# An antibody Fv against ribosome-binding factor A

This site on ribosome-binding factor A, from unclassified Nitrospirota, poses a problem of mixed chemistry. Its helices expose both arginines and glutamates, so a charge that suits one residue may be repelled by another nearby. Among them lie a phenylalanine and several leucines, which an antibody must cover without leaving the charged groups short of water or partners.

Target sequence: MDRVADQVREEVADILLRRLADPRVAGVSVTHVTVSRDLKHARVLVSVLGGSESRQAADALAALGRAAGFIRAELGSRLTLRCVPELRFEIDAAVARGDRLMDMIRSVAGGKPAPPDSPDSSS

Starting Fv: VH: QVQLVQSGGEVKKPGASVKVSCKASGYTLTKGALSWVRQAPGQGLEWMGWIRIRYGKTKYAQKVQGRVSMTIDTHTSTANMELRSLRSDDTAVYYCAKDWAGSSYNALYSHFAVWGQGTTVTVSS VL: DVVMTQSPLSLPVTLGQPASISCRSSQSLFHEFLGQVLSWFQQRPGQSPRRLIYKVSNRDSGVPDRFSGSGSGTDFTLKISRVEAEDVGVYYCMQDLQSRYTFGGGTKVEIK

Predicted complex (target, then binder):
């Protein structure tokens, strides 16, 4: 279970970084993947430069949604899984909560933007 | 600098097998795909197949399907291509080529960014 | 498989003059998510191939700016604005639309 989720996370992250030509996904990082017990569905949680509630985030999710079938096919060409899970892309709620907290801190303190999460695990 | 260094040339008889190696220098083979391309004397380039490095998934050109095996030893960063049941029309220079050189961000994904020097295989009676 | 047709097969050029090489594919190379997957390679006499251009018009590092690529759909062009002696060799286009790479037949550039 966890091994499949790790494989999906690593390969989807690479596809987003190195294969897709759509500039709307250039600032997207994969943070977490969960896979259903029957291995037919995967939730791919992402963070987006510009913040989780930005226009860039909405555009990125729409672009990922349209590309989901292509990304799944590319995943099949990379992995040795018998059945490649269907992919659903969502904003990572934990990252969205963190962005809100940092925005609140900045509005009180006149502070600086929070450091972004790193998308590249160097794996 | 990323380099692909191939094994030396070989002369083989029809029906034999040949194994050509391709070692990465300045980059550890961990991600992406590595292709093999051959060029018969006086002819153009012919793609033979690729291997996806991480999990070893392969895709072979139809002309060589069933006779070719591609593998990667990630510990030594060495790719190998074995071609079996050699025929005289397998005489060619064999190249390995990598889709991108390491983790360079400026290299948008694209094929055959780095090439080996080539290995001449001659198949003669 | 996608067939790649190059013209001319042989291109004698005077030093300092422009050269233009055509590549035509049997089907559109546009991919909604990958863009246009067309590359150009140079093979100098006695050497391994070298990539010059990827995704139609992007020059690789170290490729002189006298090389430029253009085109869309099924028709693509490699131009050399001023041919130099070191540009002698065979030039190949290549596509990756279906994860099965095919090369054009090559265009031999020679100095007159």
């Amino acid at each position: 279970m966890d091994r499949v989720a790790d494989q999906v996370r690593e390969e989807v992250a690479d596809i987003l970084l190195r294969r897709l030509a759509d500039p709307r996904v250039a600032g997207v990082s994969v943070t977490h993947v969960t896979v259903s017990r029957d291995l037919k569905h995967a939730r791919v949680l992402v963070s987006v430069l510009g913040g989780s509630e930005s226009r860039q985030a909405a555009d990125a999710l729409a672009a990922l949604g349209r590309a989901a079938g292509f990304i799944r096919a590319e995943l099949g060409s990379r992995l040795t899984l018998r059945c490649v899970p269907e992919l659903r892309f969502e904003i990572d709620a934990a990252v969205a909560r963190g962005d809100r907290l940092m925005d609140m801190i900045r509005s009180v303190a006149g502070g600086k933007p929070a450091p972004p999460d790193s998308p590249d695990s160097s794996s | 600098q990323v380099q692909l260094v191939q094994s030396g040339g070989e002369v083989k008889k029809p029906g034999a097998s040949v194994k050509v190696s391709c070692k990465a220098s300045g980059y550890t083979l961990t991600k992406g795909a590595l292709s093999w391309v051959r060029q018969a004397p006086g002819q153009g380039l012919e793609w033979m197949g690729w291997i996806r490095i991480r999990y070893g998934k392969t895709k072979y050109a139809q002309k060589v399907q069933g006779r070719v095996s591609m593998t990667i030893d990630t510990h030594t960063s060495t790719a190998n291509m074995e071609l079996r049941s050699l025929r005289s029309d397998d005489t060619a220079v064999y190249y390995c080529a990598k889709d991108w050189a390491g983790s360079s961000y400026n290299a948008l994904y694209s094929h055959f960014a780095v090439w080996g020097q080539g290995t001449t295989v001659t198949v003669s009676s | 498989d996608v067939v790649m047709t190059q013209s001319p097969l042989s291109l004698p050029v005077t030093l300092g003059q422009p050269a233009s090489i055509s590549c035509r594919s049997s089907q559109s190379l546009f991919h909604e998510f990958l863009g246009q997957v067309l590359s150009w390679f140079q093979q100098r006499p006695g050497q391994s191939p070298r990539r010059l251009i990827y995704k139609v018009s992007n020059r690789d590092s170290g490729v002189p700016d006298r090389f430029s690529g253009s085109g869309s759909g099924t028709d693509f062009t490699l131009k050399i604005s001023r041919v130099e002696a070191e540009d002698v060799g065979v030039y190949y286009c290549m596509q990756d639309l279906q994860s099965r790479y095919t090369f054009g037949g090559g265009t031999k550039v020679e100095i007159k």

Numbering is sequential along each chain and follows no antibody scheme. All structures and binding effects here are predicted by computation, not measured in a laboratory.

At the start, heavy-chain CDR-H2 meets the target around Glu10, Glu11, Glu74 and Arg78, while CDR-H3 lies against Arg18 and Arg19. Light-chain CDR-L1 gathers around target Phe70. Each candidate is compared with the parent, the best design up to that point.

## The heavy-chain loops and the target's arginines

Heavy-chain Arg52Trp/Tyr55His/Gly102Gln gives a poorer predicted binder. In the parent, Arg52 forms a salt bridge with target Glu74 and rests against the like-charged Arg78. Tyr55 packs against target Gln7, Glu11 and Leu79, and Gly102 grazes target Arg18. The candidate cannot be placed reliably, so removing the salt bridge and shrinking the ring at position 55 are only possible causes.

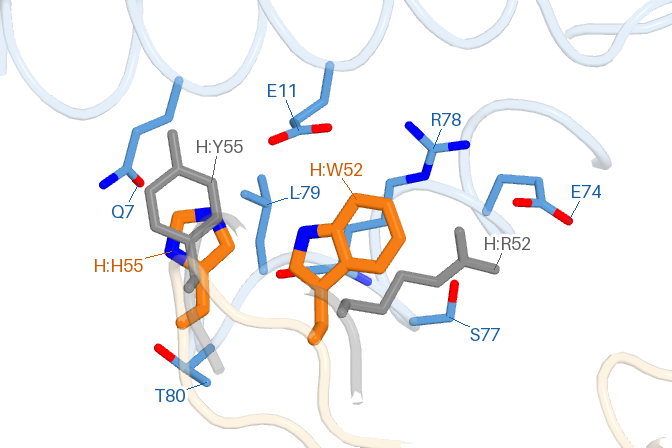
Heavy-chain Arg52Trp and Tyr55His near target Glu11, Glu74 and Arg78, with old side chains gray, new ones orange and target residues blue. The close-ups each come from a single predicted structure, whose polar contacts are dashed; some don't hold up in repeat predictions, and the text doesn't count them.

With heavy-chain Trp100Ser/Tyr105Leu and light-chain Leu34Phe, predicted affinity falls sharply. The parent's Trp100 lies against target Arg18, its Tyr105 brushes Leu17, and its Leu34 contacts Arg19 and Phe70. Serine cannot offer arginine a broad aromatic face, and phenylalanine may fit poorly where leucine sits, but there is no dependable complex in which to check either idea.

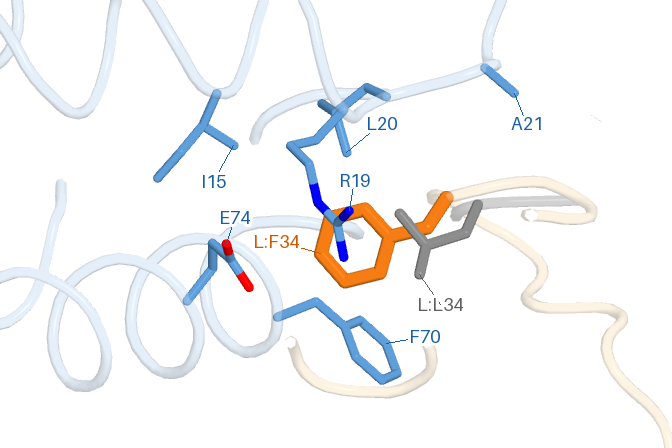
Light-chain Leu34Phe with target Arg19, Ala21 and Phe70.

The candidate carrying heavy-chain Tyr105Ala/His111Ser and light-chain His31Tyr is much less likely to bind, by the model. Beforehand, the heavy-chain pair only skim target Leu17 and Arg19, while His31 leans on target Phe70. The new arrangement is uncertain, and these modest contacts do not explain so large a loss.

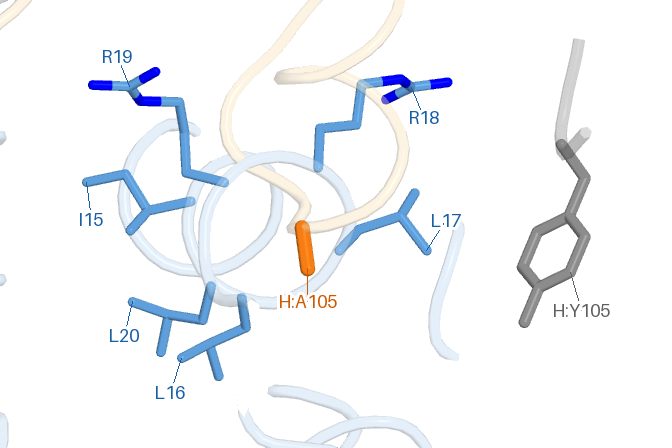
Heavy-chain Tyr105Ala, laid onto the parent's pose, near target Leu17, Arg18 and Arg19.

Heavy-chain Ala33Tyr alone makes the modelled interaction weaker. The alanine has no consistent target contact, and the tyrosine version finds no convincing binding position. A large ring may be hard to accommodate among this parent's neighbouring side chains.

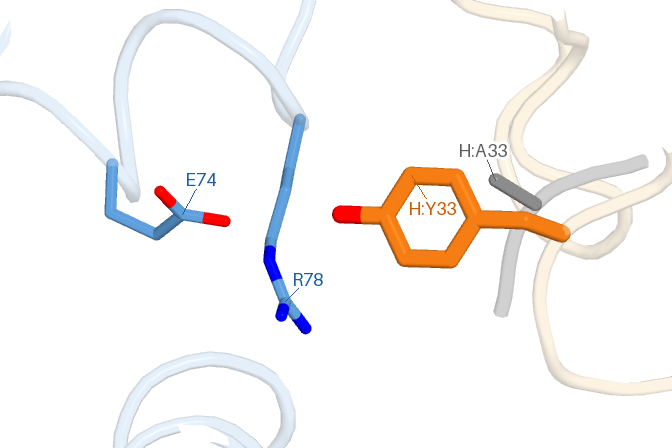
Heavy-chain Ala33Tyr, superimposed on the parent's pose, beside target Glu74 and Arg78.

## CDR-L1 at target Phe70, and the CDR-H3 edge

Heavy-chain Tyr105Gln/Tyr109Arg with light-chain Phe33Arg is expected to be a far weaker binder. The parent's Phe33 packs against target Arg66, Ala67 and Phe70, and its backbone hydrogen-bonds to that of target Ala21. Tyr109 rests on target Arg18 and Arg19, while Tyr105 is peripheral. No trustworthy pose emerges, but trading aromatic rings for positive charges beside target arginines plausibly costs packing and adds repulsion.

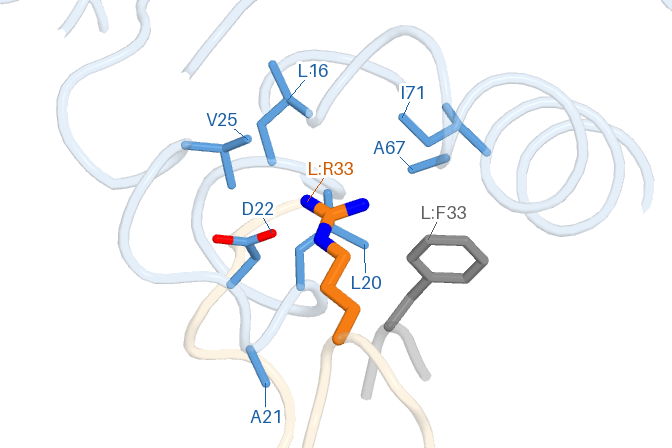
Light-chain Phe33Arg, laid onto the parent's pose, among target Leu20, Ala21 and Ala67.

Predicted affinity rises with light-chain Leu34Ile, and this candidate becomes the parent. Isoleucine contacts target Arg19 and Phe70 just as leucine does, while heavy-chain Tyr109 loses its packing against target Arg18 and Arg19. Branching closer to the backbone may suit this spot, though the contacts themselves do not account for the gain.

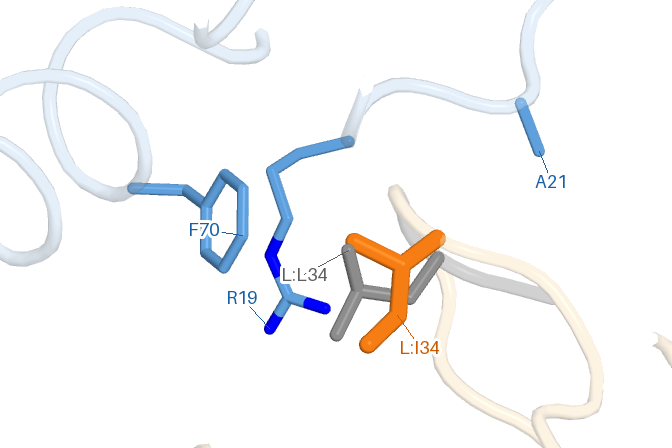
Light-chain Leu34Ile with target Arg19, Ala21 and Phe70.

Combining heavy-chain Arg52Tyr/Tyr105Ile with light-chain Phe33His yields a much poorer predicted binder. In this parent, Arg52 lies against target Arg78, Tyr105 skims target Leu17 and Arg18, and Phe33 retains its contacts around target Phe70. The candidate's placement is unresolved. Histidine, like arginine, may be too polar to replace that phenylalanine, although neither swap is tested alone.

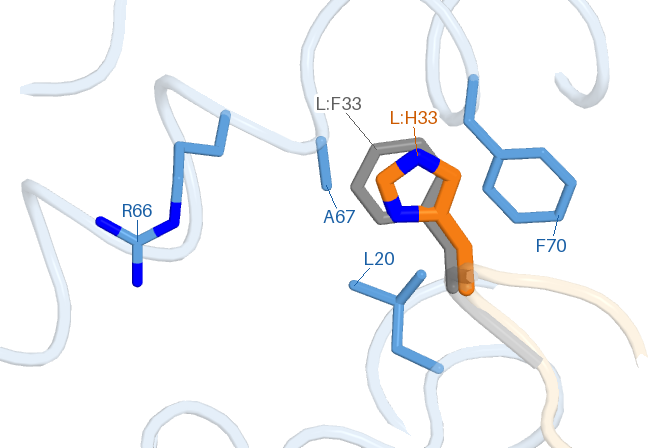
Light-chain Phe33His with target Leu20, Arg66, Ala67 and Phe70.

Heavy-chain Trp100Arg/Ser110Gly plus light-chain Ile34Pro weakens the modelled interaction. Arg100 gives up tryptophan's packing against target Arg18 and finds no steady partner, while Gly110 gains only a glancing contact with that arginine. Pro34 keeps target Phe70 but loses Arg19. Reduced coverage of these target arginines is a likely cost.

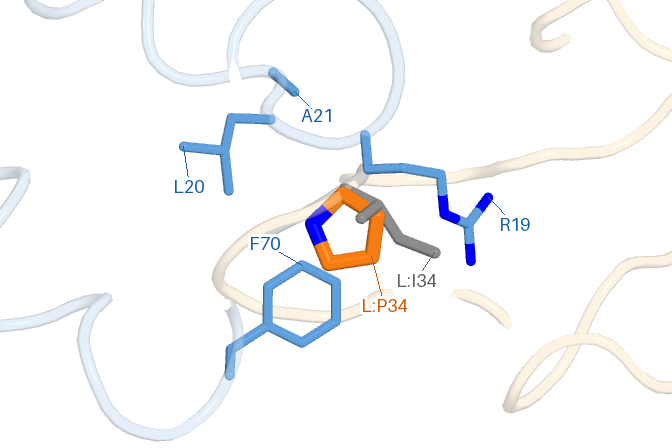
Light-chain Ile34Pro near target Arg19 and Phe70.

Heavy-chain Ala107Gly leaves predicted affinity about the same, and the parent stays. A faint contact moves from target Arg18 to Leu17, and heavy-chain Trp100 stops packing against Arg18. That tryptophan contact therefore seems dispensable here.

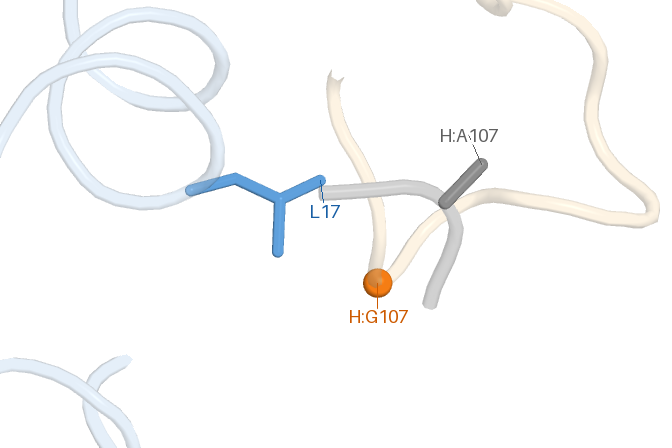
Heavy-chain Ala107Gly beside target Leu17, with the parent laid onto the new pose.

## CDR-H2 at target Glu10, Glu11 and Arg78

With heavy-chain Tyr55Leu/Ala107His and light-chain Ile34Leu, the Fv is less likely to bind, by the model. Leu55 keeps target Gln7 and Leu79 but loses Glu11, His107 only grazes target Leu17 and Arg18, and Leu34 retains isoleucine's partners. The pose shifts, and heavy-chain Trp100 comes off target Arg18. Both removing the tyrosine and undoing the earlier light-chain gain may contribute.

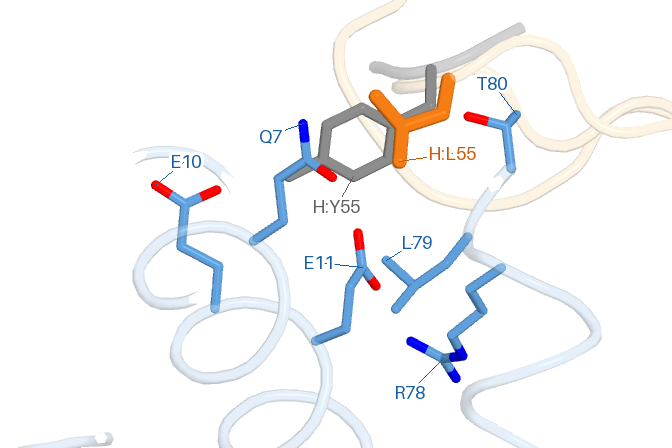
Heavy-chain Tyr55Leu with target Gln7, Glu11 and Leu79.

The single swap heavy-chain Tyr55Gln makes predicted affinity fall steeply. Yet glutamine keeps the same packing partners and adds a hydrogen bond to target Glu11. As the pose shifts, heavy-chain Lys31 reaches target Glu10, and heavy-chain Arg52 and Arg54 form salt bridges with target Glu11 and Asp6, respectively. These gains do not explain the loss. Perhaps the rigid ring seats the loop in a way that added polar contacts cannot replace.

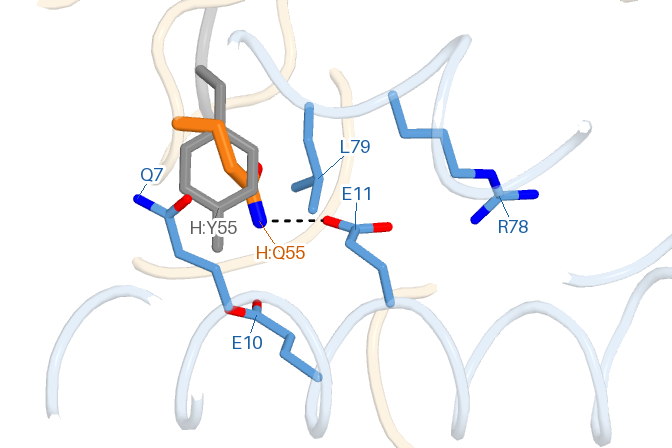
Heavy-chain Tyr55Gln among target Gln7, Glu10, Glu11 and Leu79.

Heavy-chain Ala33Tyr/Arg52Tyr/Arg54Lys is a better predicted binder, and all three swaps carry forward. Tyr33 now hydrogen-bonds to target Ser77. Tyr52 packs against and hydrogen-bonds to target Glu11 and Arg78, removing a positive charge from beside that arginine. Lys54 keeps the salt bridge to target Glu10 and adds Glu11. Elsewhere, heavy-chain Trp50 meets target Ser77, Tyr55 hydrogen-bonds to target Glu11, and Tyr109 regains target Arg19.

Since Ala33Tyr is unfavourable alone, its effect may depend on its neighbours, or the other swaps may outweigh its cost. No single swap can take the credit.

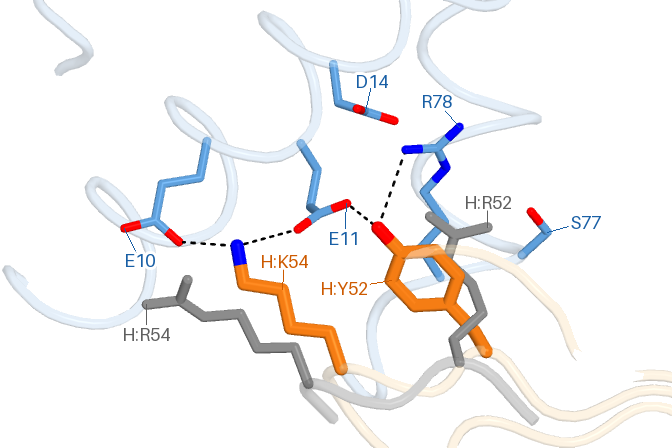
Heavy-chain Arg52Tyr and Arg54Lys with target Glu10, Glu11, Ser77 and Arg78.

## The CDR3 loops at target Arg18, Arg19 and Glu74

The modelled interaction is essentially unchanged by heavy-chain Asn106Pro, which is not kept. Asparagine brushes target Leu17 and proline brushes Arg18, consistent with a rim position that contributes little.

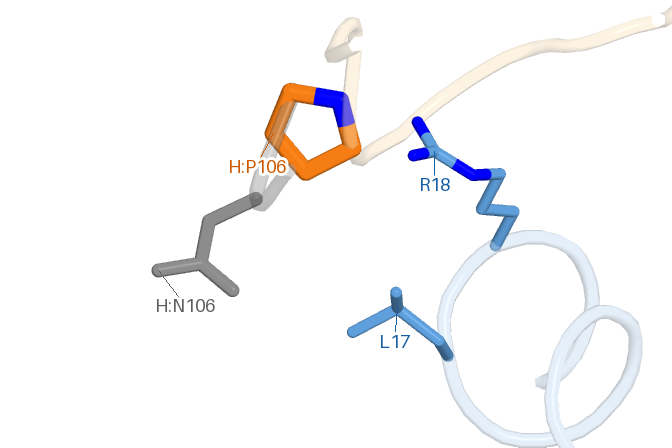
Heavy-chain Asn106Pro beside target Leu17 and Arg18.

Heavy-chain Ala101Tyr/Tyr109Glu with light-chain Ser99Lys is expected to be a stronger binder and becomes the parent. Tyr101 lies against target Arg18, where alanine makes no lasting contact, while Glu109 gives up tyrosine's packing against target Arg18 and Arg19. Lys99 turns a marginal contact into a salt bridge with target Glu74, though it also sits near the like-charged Arg19. The new ring and ion pair plausibly outweigh the costs, but their shares cannot be separated.

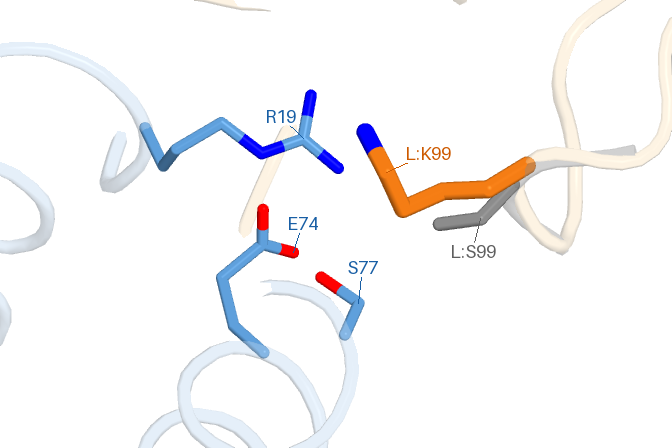
Light-chain Ser99Lys with target Arg19, Glu74 and Ser77.

## The target surface from Phe70 to Arg78

Heavy-chain Tyr52Gln/Tyr101Trp with light-chain His31Ile is far less likely to bind, by the model. Each swap replaces a contacting ring: Tyr52 at target Glu11 and Arg78, Tyr101 at target Arg18, and His31 at target Phe70. The complex cannot be modelled with confidence, so the loss of flat packing surfaces at positions 52 and 31 is a tentative explanation.

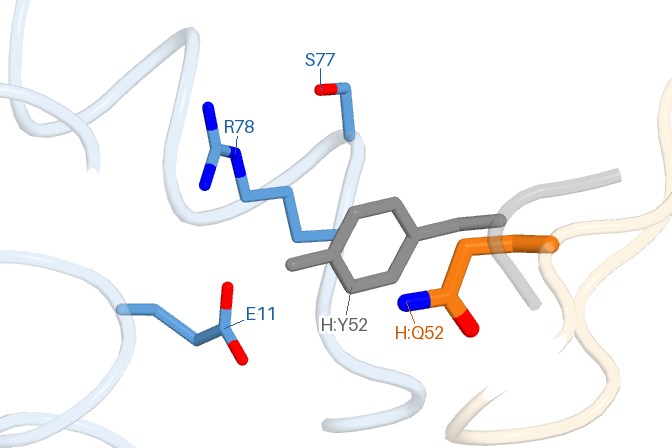
Heavy-chain Tyr52Gln with target Glu11, Ser77 and Arg78.

Predicted affinity holds about level with heavy-chain Tyr33Thr/Ser103Gln and light-chain His31Tyr, so the parent remains. Thr33 loses the hydrogen bond to target Ser77, and Gln103 loses a slight contact with target Arg18. Tyr31 still rests on target Phe70, while light-chain Ile34 leaves target Arg19. Unless the swaps offset one another, the Ser77 bond is optional and either ring serves at light-chain position 31.

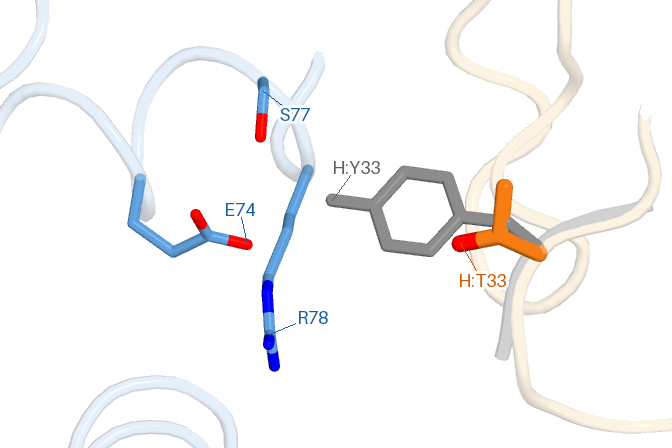
Heavy-chain Tyr33Thr near target Glu74, Ser77 and Arg78.

## The whole interface

The best design carries heavy-chain Ala33Tyr/Arg52Tyr/Arg54Lys/Ala101Tyr/Tyr109Glu and light-chain Leu34Ile/Ser99Lys. It is a far better predicted binder than the starting Fv, and its interface is modelled with moderate confidence.

Final Fv: VH: QVQLVQSGGEVKKPGASVKVSCKASGYTLTKGYLSWVRQAPGQGLEWMGWIYIKYGKTKYAQKVQGRVSMTIDTHTSTANMELRSLRSDDTAVYYCAKDWYGSSYNALESHFAVWGQGTTVTVSS VL: DVVMTQSPLSLPVTLGQPASISCRSSQSLFHEFIGQVLSWFQQRPGQSPRRLIYKVSNRDSGVPDRFSGSGSGTDFTLKISRVEAEDVGVYYCMQDLQKRYTFGGGTKVEIK

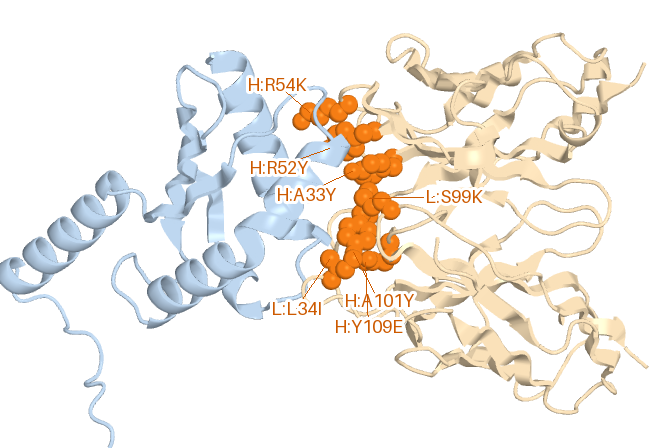
The whole final complex, with the target pale blue, the binder pale orange and side chains that differ from the start as orange spheres.

The predictions favor aromatic packing flanked by well-placed charges. On the heavy chain, the clearest case is Tyr55 against target Gln7, Glu11 and Leu79. Grouped swaps also support Tyr52 at target Glu11 and Arg78, Lys54 facing target Glu10 and Glu11, and Tyr101 on target Arg18. Heavy-chain Lys57, never varied, hydrogen-bonds to the target backbone at Gly76 and Leu79.

On the light chain, the predictions favor surrounding target Phe70 with a ring at position 31, phenylalanine at 33 and isoleucine at 34. Light-chain Glu32 and Lys99 supply opposite charges for target Arg66 and Glu74.

The swaps to avoid are those that remove the ring at heavy-chain position 55 and, on less direct evidence, those that make light-chain position 33 polar or put a positive charge by the target's arginines without an acidic partner in reach.